# Side-chain choices in a nanobody against a Ferrimonas enzyme

The target is a putative quinol monooxygenase from Ferrimonas.

Target sequence: MSRPISLTAVLRLKPGIDVQKGMTAIAAFCSDMRNEPGCCFAHAMQQNDDPYRFILWEQYHDSEAQQAHFLA

Starting nanobody, numbered sequentially: QVQLVETGGGLVQAGGSLRLSCAASGNISNAYSLGWYRQAPGKQRELVAAIIPQLFESYADSVQGRFTISRDNAKNAVYLQMNSLTPEDTAVYFCNARIRSPGNKRILYNYWGQGTQVTVSS

Computed backbone of the complex, before any changes:
Amino acid sequence: MSRPISLTAVLRLKPGIDVQKGMTAIAAFCSDMRNEPGCCFAHAMQQNDDPYRFILWEQYHDSEAQQAHFLA
Amino acid sequence: QVQLVETGGGLVQAGGSLRLSCAASGNISNAYSLGWYRQAPGKQRELVAAIIPQLFESYADSVQGRFTISRDNAKNAVYLQMNSLTPEDTAVYFCNARIRSPGNKRILYNYWGQGTQVTVSS
């Protein structure tokens, strides 16, 4: 309950969107998430073999902080 | 503030298609995320498809390649195109929007529709 919770998500940039525009957008998304109460960090990693595929890695203080972020 | 109303559910034969629509009463163009969730009897509500952020999509593994989420900003609506349906897709489908307060970005409003039943018969 007080343990940090780490999560990963697979995101795919919509077909036809410029990759640099996608990278800018996901960086802004991660910056906004780091400002959420209970968020320890949020990072996105572009996949080497598919520039349209991203892994989002997030950590929250605990499961209640993570739920508040997505449910509030 | 924002109300979401799903339509397009119904009964369909396996292998068939349906298109769900979600009409919003308030502006969702700046939503943090837009998505479709589903809940089958006795199961937890699960993510089906989402636009996160506005340029990215995520799909449950079980629907990848069969379902497509889309939005129409002019109509203030979100859609889910469901193809190649199977009985395992039977559930109530819910539209969801997560929207930051314009006055305080720390506040994230979470809006749900009432749901629309999708039943896929074999």
């Amino acid at each position: 309950m007080s343990r940090p919770i780490s999560l990963t998500a697979v995101l795919r940039l919509k077909p036809g969107i410029d990759v640099q525009k996608g990278m800018t957008a996901i960086a802004a998304f991660c910056s906004d998430m780091r400002n959420e109460p209970g968020c320890c960090f949020a990072h996105a990693m572009q996949q080497n073999d598919d520039p349209y595929r991203f892994i989002l890695w997030e950590q929250y203080h605990d499961s209640e902080a993570q739920q508040a972020h997505f449910l509030a | 503030q924002v109300q979401l109303v799903e339509t397009g559910g119904g009964l369909v034969q396996a292998g068939g298609s349906l298109r769900l629509s979600c009409a919003a009463s308030g502006n969702i163009s700046n939503a943090y995320s837009l998505g479709w969730y589903r809940q089958a009897p006795g199961k937890q509500r699960e993510l089906v498809a989402a636009i996160i952020p506005q340029l990215f999509e995520s799909y449950a593994d079980s629907v990848q390649g069969r379902f497509t989420i889309s939005r129409d900003n002019a109509k203030n609506a979100v859609y889910l195109q469901m193809n190649s349906l199977t009985p395992e897709d039977t559930a109530v489908y819910f539209c969801n929007a997560r929207i930051r307060s314009p006055g305080n970005k720390r506040i994230l409003y979470n809006y749900w529709g009432q749901g629309t039943q999708v039943t896929v018969s074999s």

No affinities or structures have been measured here; every pose and binding outcome is a computed prediction.

## Phe56 to Trp, Glu57 to Ala

In the binder's CDR2, Phe56 nestles among target Leu11, Arg12, Leu13, Gly22, Ile26 and Phe54. Binder Glu57 pairs backbones with target Arg12 and touches Lys14. What follows from enlarging one and trimming the other?

Prediction: Affinity falls sharply relative to the starting design, and no reliable pose emerges. Tryptophan may overfill the pocket, though either substitution could be responsible.

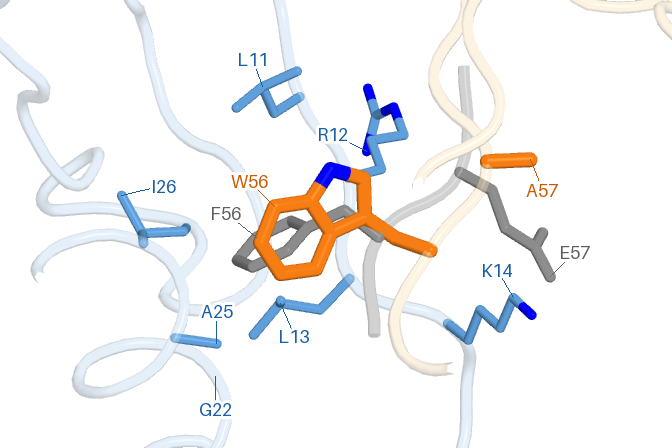
Phe56 to Trp and Glu57 to Ala near target Leu11, Arg12 and Ile26, with old side chains gray, new ones orange and target residues blue. Here and below, any dashes link polar atoms that lie close in one sampled model; the text follows the consensus of the predictions, so the two can differ.

## Tyr32 to Lys, Gln54 to Lys, Phe56 to Lys, Asn110 to Thr

Binder Tyr32, in CDR1, rests on target Phe29 and Met33. Binder Gln54 hydrogen-bonds through its backbone to target Lys14, Phe56 fills its pocket, and Asn110 in CDR3 holds target Phe70 through Ala72. How do three lysines and a threonine fare?

Prediction: The variant is predicted to bind worse, and its placement is uncertain. Burying charge where aromatic rings sat is one plausible cost.

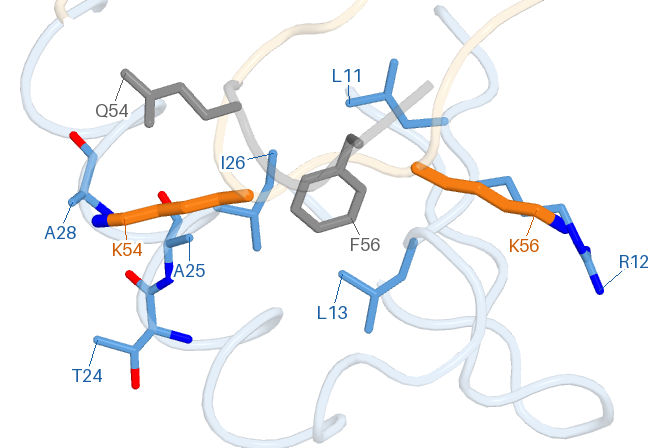
Phe56 to Lys and Gln54 to Lys, overlaid on the earlier pose near target Leu11, Leu13 and Ile26.

## Asn110 to Ile

Binder Asn110 hydrogen-bonds to the backbones of target Phe70 and Ala72 and leans on Leu71. Does a hydrophobic side chain suit this spot?

Prediction: Isoleucine is predicted to weaken binding, leaving no dependable pose. Its side chain cannot hydrogen-bond, which probably matters beside exposed target backbone.

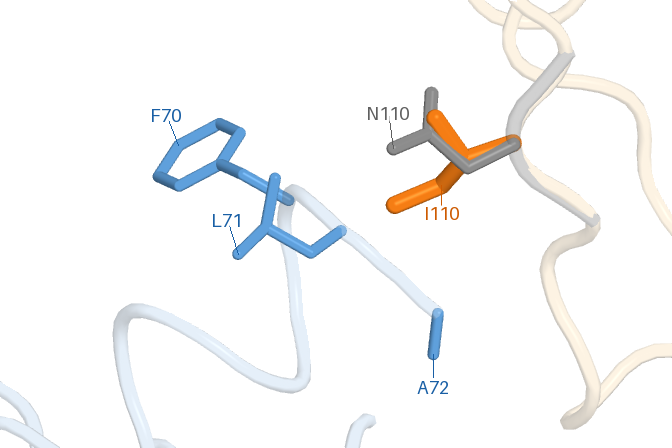
Asn110 to Ile, overlaid on the earlier pose beside target Phe70, Leu71 and Ala72.

## Ile52 to Val, Leu55 to Arg, Arg98 to Tyr, Lys105 to Gln

In CDR2, Ile52 touches target Phe29, while Leu55 pairs backbones with target Lys14 and contacts Ile17 and Lys21. In CDR3, Arg98 lies against target Phe70 and Lys105 has no steady partner. What happens when both loops change?

Prediction: Predicted affinity falls steeply, and the model cannot settle on a pose. Arginine at 55 might be repelled by the target lysines, but its effect is not isolated.

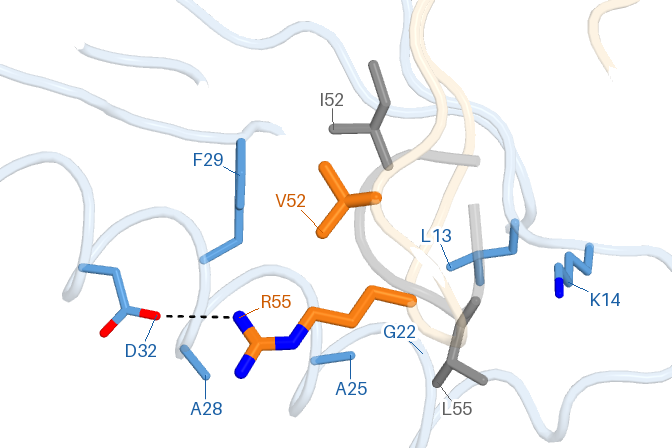
Leu55 to Arg and Ile52 to Val near target Lys14, Ala25 and Phe29.

## Ser58 to Met

Binder Ser58, in CDR2, hydrogen-bonds to the backbone of target Val10, on a strand. Is that bond worth trading for a longer, nonpolar side chain?

Prediction: Methionine is predicted to boost binding, and this variant becomes the incumbent, the best design so far. Met58 lies against target Ala9 and Leu11, and binder Arg98 gains a hydrogen bond to the backbone of target His69. Covering the strand's hydrophobic side chains apparently outweighs the lost bond.

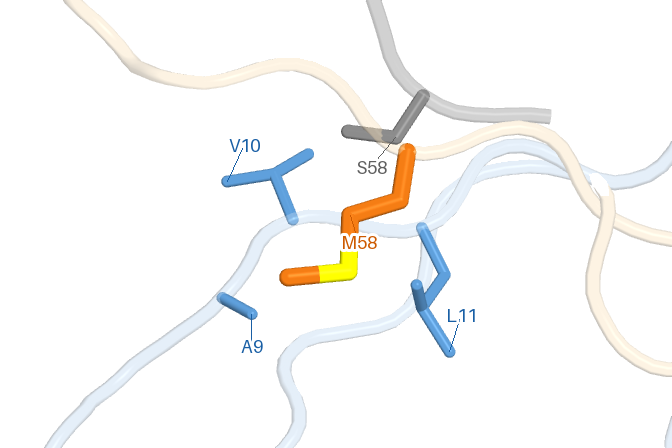
Ser58 to Met beside target Ala9, Val10 and Leu11.

## Tyr32 to Arg, Tyr59 to Trp, Arg100 to Trp, Asn110 to Thr

In the incumbent, Tyr32 touches target Phe29, Tyr59 in CDR2 has no steady contact, Arg100 in CDR3 forms a salt bridge with target Asp32, and Asn110 bonds to the backbone of target Leu71 and Ala72. What does rearranging rings and charges do?

Prediction: The set is predicted to diminish binding. Binder Arg32 reaches target Glu36 and His69, but Trp100 only rests against target Asp32, Trp59 grazes target Arg12, and Thr110 loses contact. The new polar links seemingly fail to repay those surrendered.

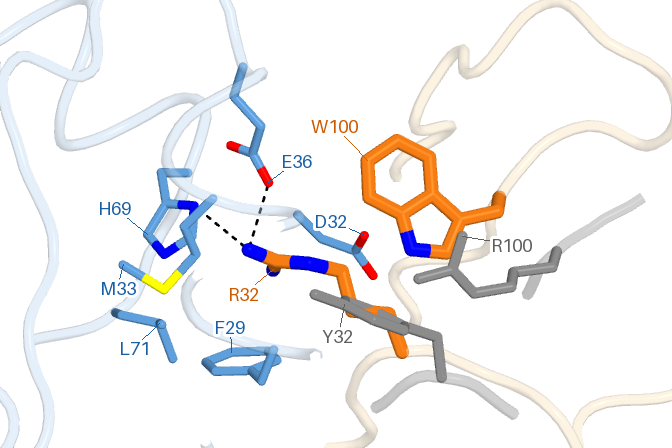
Tyr32 to Arg and Arg100 to Trp near target Phe29, Asp32 and Glu36.

## Leu55 to Met

Binder Leu55 sits against target Ile17 and Lys21, its backbone paired with target Lys14. How does an unbranched side chain of similar size compare?

Prediction: Affinity falls, with no trustworthy pose to inspect. Flexible methionine may support the backbone pairing less well than branched leucine.

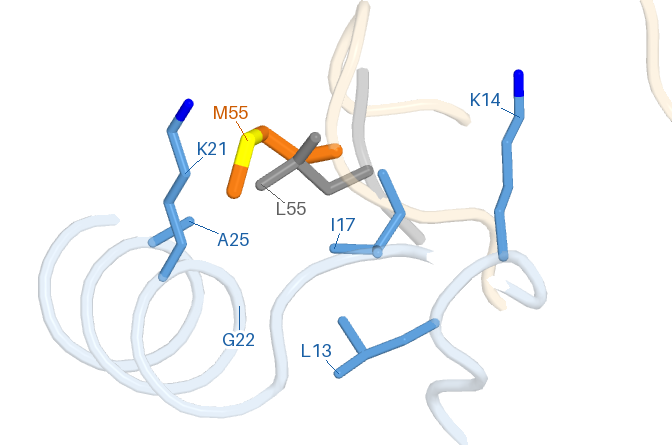
Leu55 to Met near target Lys14, Ile17 and Lys21.

## Ile52 to Gly, Pro53 to Leu

Binder Ile52 contacts Phe29 on the target helix, while Pro53 only brushes target Ala25. What if the bulk moves one position along CDR2?

Prediction: This variant is predicted to bind worse. Leu53 reaches target Ala25 and Phe29, but Gly52 makes no lasting contact and binder Met58 leaves target Ala9. Glycine may cost both packing and loop rigidity, masking any benefit from leucine.

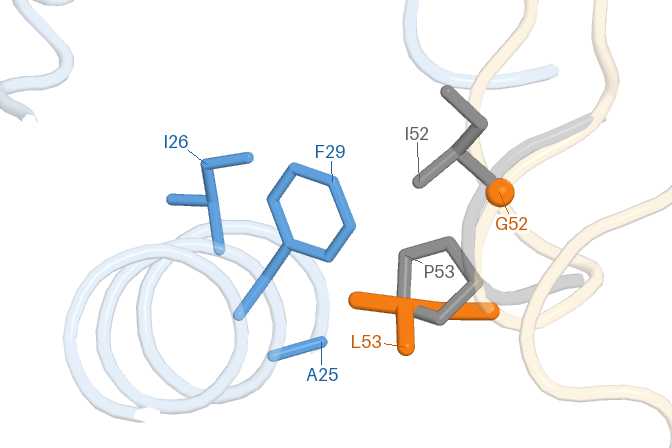
Pro53 to Leu and Ile52 to Gly beside target Ala25, Ile26 and Phe29.

## Phe56 to Asp, Asn110 to Thr

Binder Phe56 occupies the pocket around target Leu11, Leu13 and Ile26, and Asn110 bonds to target Leu71 and Ala72. How do two small polar replacements behave?

Prediction: Binding is predicted to weaken, and the nanobody docks differently. Asp56 merely skims target Lys14, while Thr110 hydrogen-bonds to target Glu36 and His69. A carboxylate is costly to bury, which could explain the abandoned pocket.

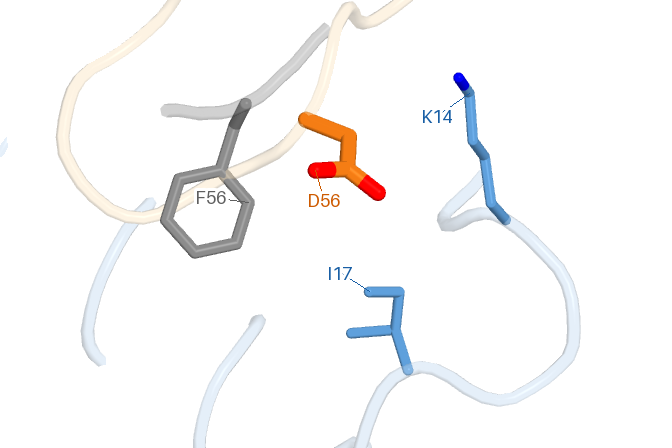
Phe56 to Asp near target Lys14 and Ile17, with the earlier binder overlaid on the variant's pose.

## Pro53 to Ile, Leu108 to Tyr

Binder Pro53 hardly reaches target Ala25, and Leu108 in CDR3 has no steady partner. What do larger side chains do here?

Prediction: Predicted affinity rises sharply, making this the incumbent. Ile53 covers target Ala25, Ile26 and Phe29. Tyr108 meets target Glu36 and His69 and hydrogen-bonds to the backbone of Ala68. Binder Lys105 gains a salt bridge to target Asp32 and Arg106 bonds to target Asn35, although Asn110 loses some contacts. Both substitutions plausibly fill unused space, so the credit cannot be divided.

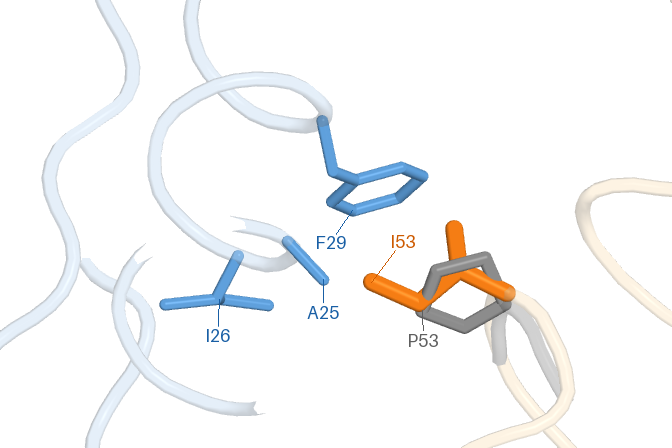
Pro53 to Ile beside target Ala25, Ile26 and Phe29.

## Arg98 to Thr, Arg100 to Leu, Arg106 to Leu, Tyr108 to Leu

In the incumbent's CDR3, Arg98 contacts target His69 and Phe70, Arg100 forms a salt bridge with target Glu36, Arg106 bonds to target Asn35, and Tyr108 touches target Glu36, Ala68 and His69. How do shorter, uncharged residues compare?

Prediction: They are predicted to diminish binding greatly. Leu100 loses contact, Thr98 grazes target Phe70, and both other leucines scarcely reach target Glu36. This acidic patch probably needs long side chains with polar or positive tips.

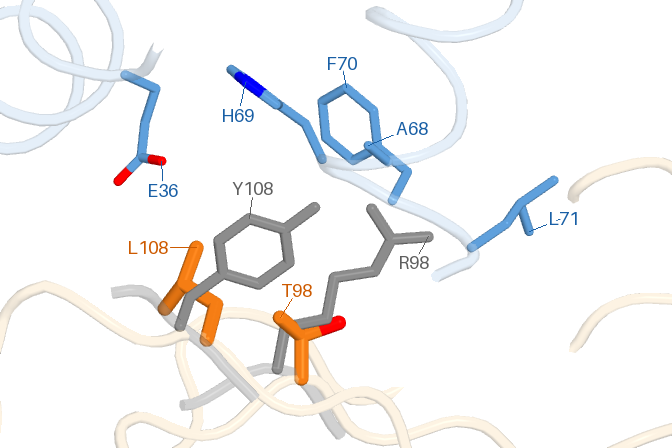
Tyr108 to Leu and Arg98 to Thr near target Glu36, His69 and Phe70.

## Ile53 to Pro, Gln54 to Gly, Met58 to Arg, Tyr108 to Leu

Binder Ile53 covers the target helix, Gln54 bonds to target Lys14, Met58 touches target Leu11 and Leu71, and Tyr108 lies against target Glu36 and His69. What comes of two reversions plus a glycine and an arginine?

Prediction: The variant is predicted to bind far worse, in a shifted pose. Binder Arg58 finds a salt bridge with target Glu58, but Pro53 and Leu108 lose contact and Gly54 makes only glancing ones. The new bridge apparently cannot replace so much packing.

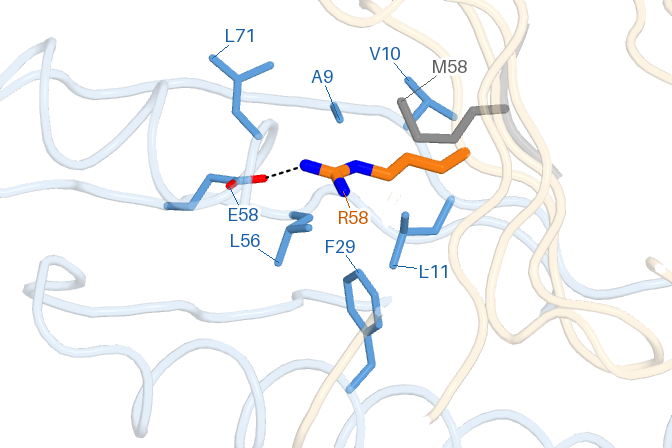
Met58 to Arg near target Leu11, Phe29 and Glu58.

## Tyr32 to Ile, Ile51 to Phe, Ile52 to Leu, Arg106 to Thr

Binder Tyr32 touches target Phe29, Ile51 in CDR2 brushes target Lys14, Ile52 contacts target Leu11 and Phe29, and Arg106 bonds to target Asn35. What does reshaping these side chains do?

Prediction: Affinity falls. Ile32 and Leu52 keep the same partners and Phe51 settles against target Lys14, but Thr106 loses contact. Binder Arg98 also releases target His69, and Arg100 switches from target Glu36 to Asp32. A loosened CDR3 may be the cost.

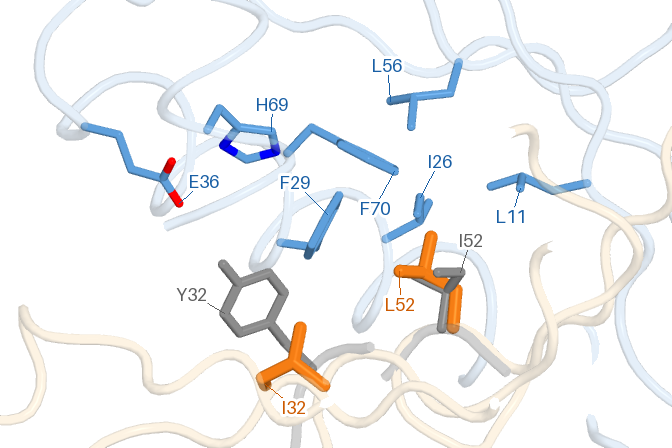
Ile52 to Leu and Tyr32 to Ile near target Leu11, Ile26 and Phe29.

## Leu55 to Val, Phe56 to Ile, Arg98 to Leu, Lys105 to Arg

Binder Leu55 contacts target Lys14, Ile17 and Lys21, Phe56 fills its pocket, Arg98 engages target His69 and Phe70, and Lys105 pairs with target Asp32. How do three smaller side chains and a different positive group fare?

Prediction: Together they are predicted to strengthen binding, and the variant becomes the incumbent. The pose shifts: Val55 keeps the backbone pairing, Ile56 touches target Leu11, Ala25 and Ile26, Leu98 stays on target Phe70, and Arg105 retains the salt bridge. Binder Tyr32 now hydrogen-bonds to target Asp32 and reaches Phe70. Although several CDR2 contacts disappear, compact side chains may let the nanobody seat better; no single substitution can be credited.

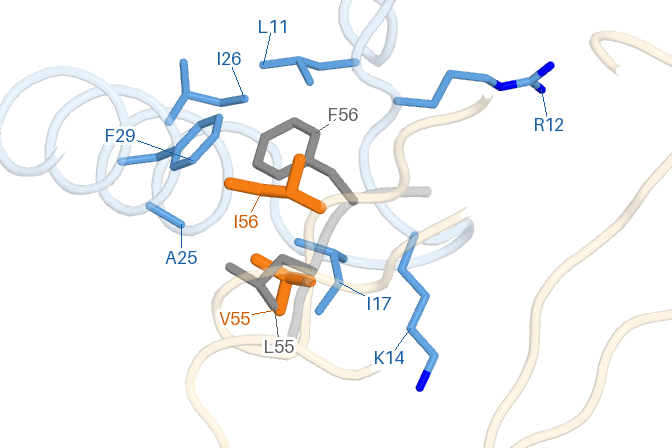
Phe56 to Ile and Leu55 to Val near target Leu11, Ile17 and Ile26.

## Ile52 to Leu, Ile56 to Leu, Leu98 to Val, Arg106 to Ser

Binder Ile52 now touches target Phe29 and Leu71, Ile56 sits by target Leu11, Ala25 and Ile26, Leu98 rests on target Phe70, and Arg106 grazes target Asn35. Do these mostly conservative swaps matter?

Prediction: They are predicted to diminish binding. Leu52 keeps its partners, Leu56 trades target Ala25 for Leu13, Val98 hardly reaches target Phe70, and Ser106 loses contact. Binder Ile53 also leaves target Ala28. Branching and reach seem to matter even among similar residues.

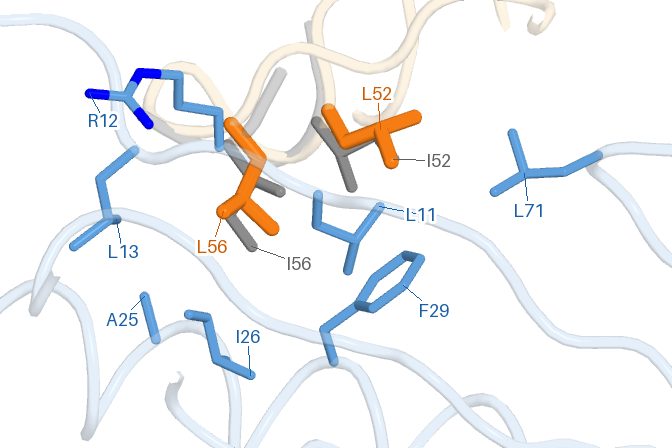
Ile56 to Leu and Ile52 to Leu near target Leu11, Leu13 and Phe29.

## Tyr32 to Phe, Val55 to Thr

Binder Tyr32 contacts target Phe29 and Phe70 and hydrogen-bonds to target Asp32. Binder Val55 pairs with target Lys14 and touches Ile17. What if one position loses a hydroxyl and the other gains one?

Prediction: Affinity falls steeply, and no credible pose remains. Phenylalanine cannot make the side-chain hydrogen bond, and threonine brings polarity to a nonpolar contact; either could be at fault.

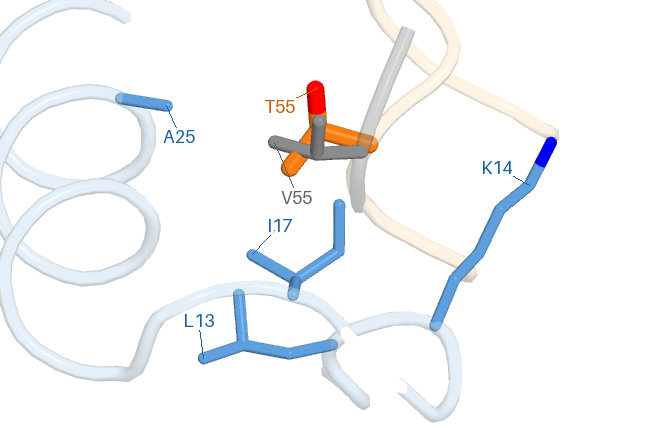
Val55 to Thr near target Leu13, Lys14 and Ile17.

## Tyr32 to Leu

Binder Tyr32 spans target Phe29, Asp32 and Phe70. Can an aliphatic side chain do the same job?

Prediction: Leucine alone is predicted to weaken binding greatly, leaving the pose unresolved. That suggests tyrosine's ring, its hydroxyl or both are central to this interface.

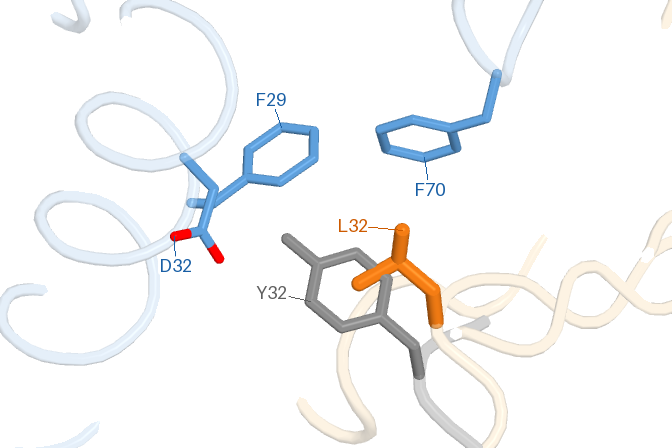
Tyr32 to Leu beside target Phe29, Asp32 and Phe70.

## Val55 to Met

Binder Val55 touches target Ile17 while pairing backbones with target Lys14. What does extra reach bring?

Prediction: The variant is predicted to bind worse. Met55 keeps both contacts and adds target Lys21 and Ala25, but binder Tyr32 loses target Phe70, Ile52 loses target Leu71, and Ile53 loses target Ala28. Methionine, also unfavorable in place of leucine, may gain local contact by disturbing the wider fit.

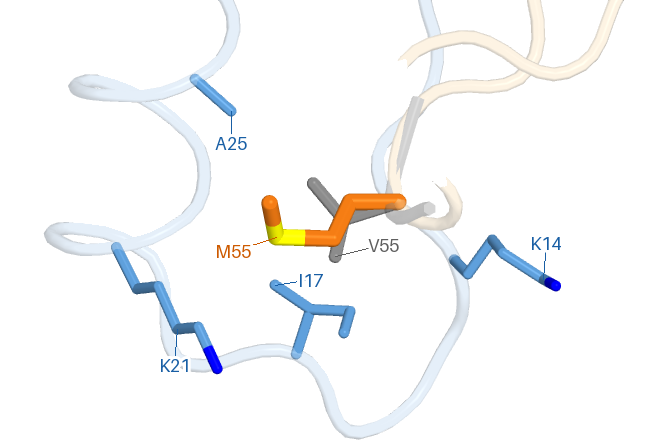
Val55 to Met near target Ile17, Lys21 and Ala25.

## What the target wants from a binder

The best design carries Pro53 to Ile, Leu55 to Val, Phe56 to Ile, Ser58 to Met, Arg98 to Leu, Lys105 to Arg and Leu108 to Tyr. It is predicted to bind far better than the starting nanobody, with a confidently modelled interface.

Final sequence: QVQLVETGGGLVQAGGSLRLSCAASGNISNAYSLGWYRQAPGKQRELVAAIIIQVIEMYADSVQGRFTISRDNAKNAVYLQMNSLTPEDTAVYFCNALIRSPGNRRIYYNYWGQGTQVTVSS

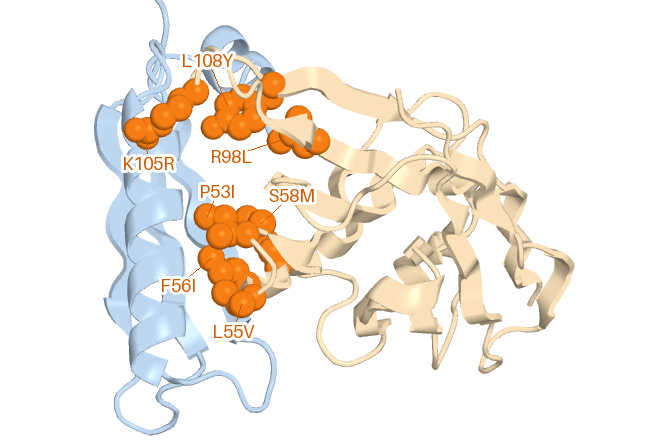
The final complex, with the target pale blue, the binder pale orange and side chains that differ from the start as orange spheres.

The predictions favor a hydrophobic CDR2. Binder Ile52 and Ile53 cover target Phe29, Ile56 fits against target Leu11, Ala25 and Ile26, and Met58 rests on target Leu11. Compact Val55 touches target Ile17, and the backbones of binder positions 55 and 57 pair with target Lys14 and Arg12.

They also favor tyrosine at binder position 32, linking target Phe29, Asp32 and Phe70. Binder Arg100 and Arg105 supply positive charge to target Asp32, Leu98 and Tyr108 provide bulk against target Phe70, and framework Tyr37 hydrogen-bonds to the backbone of target Leu71.

Single substitutions argue against methionine at binder position 55, leucine at 32 and, in the starting design, isoleucine at 110. Combined ones suggest avoiding charge or tryptophan at 56, glycine at 52, and the wholesale removal of long polar side chains from CDR3.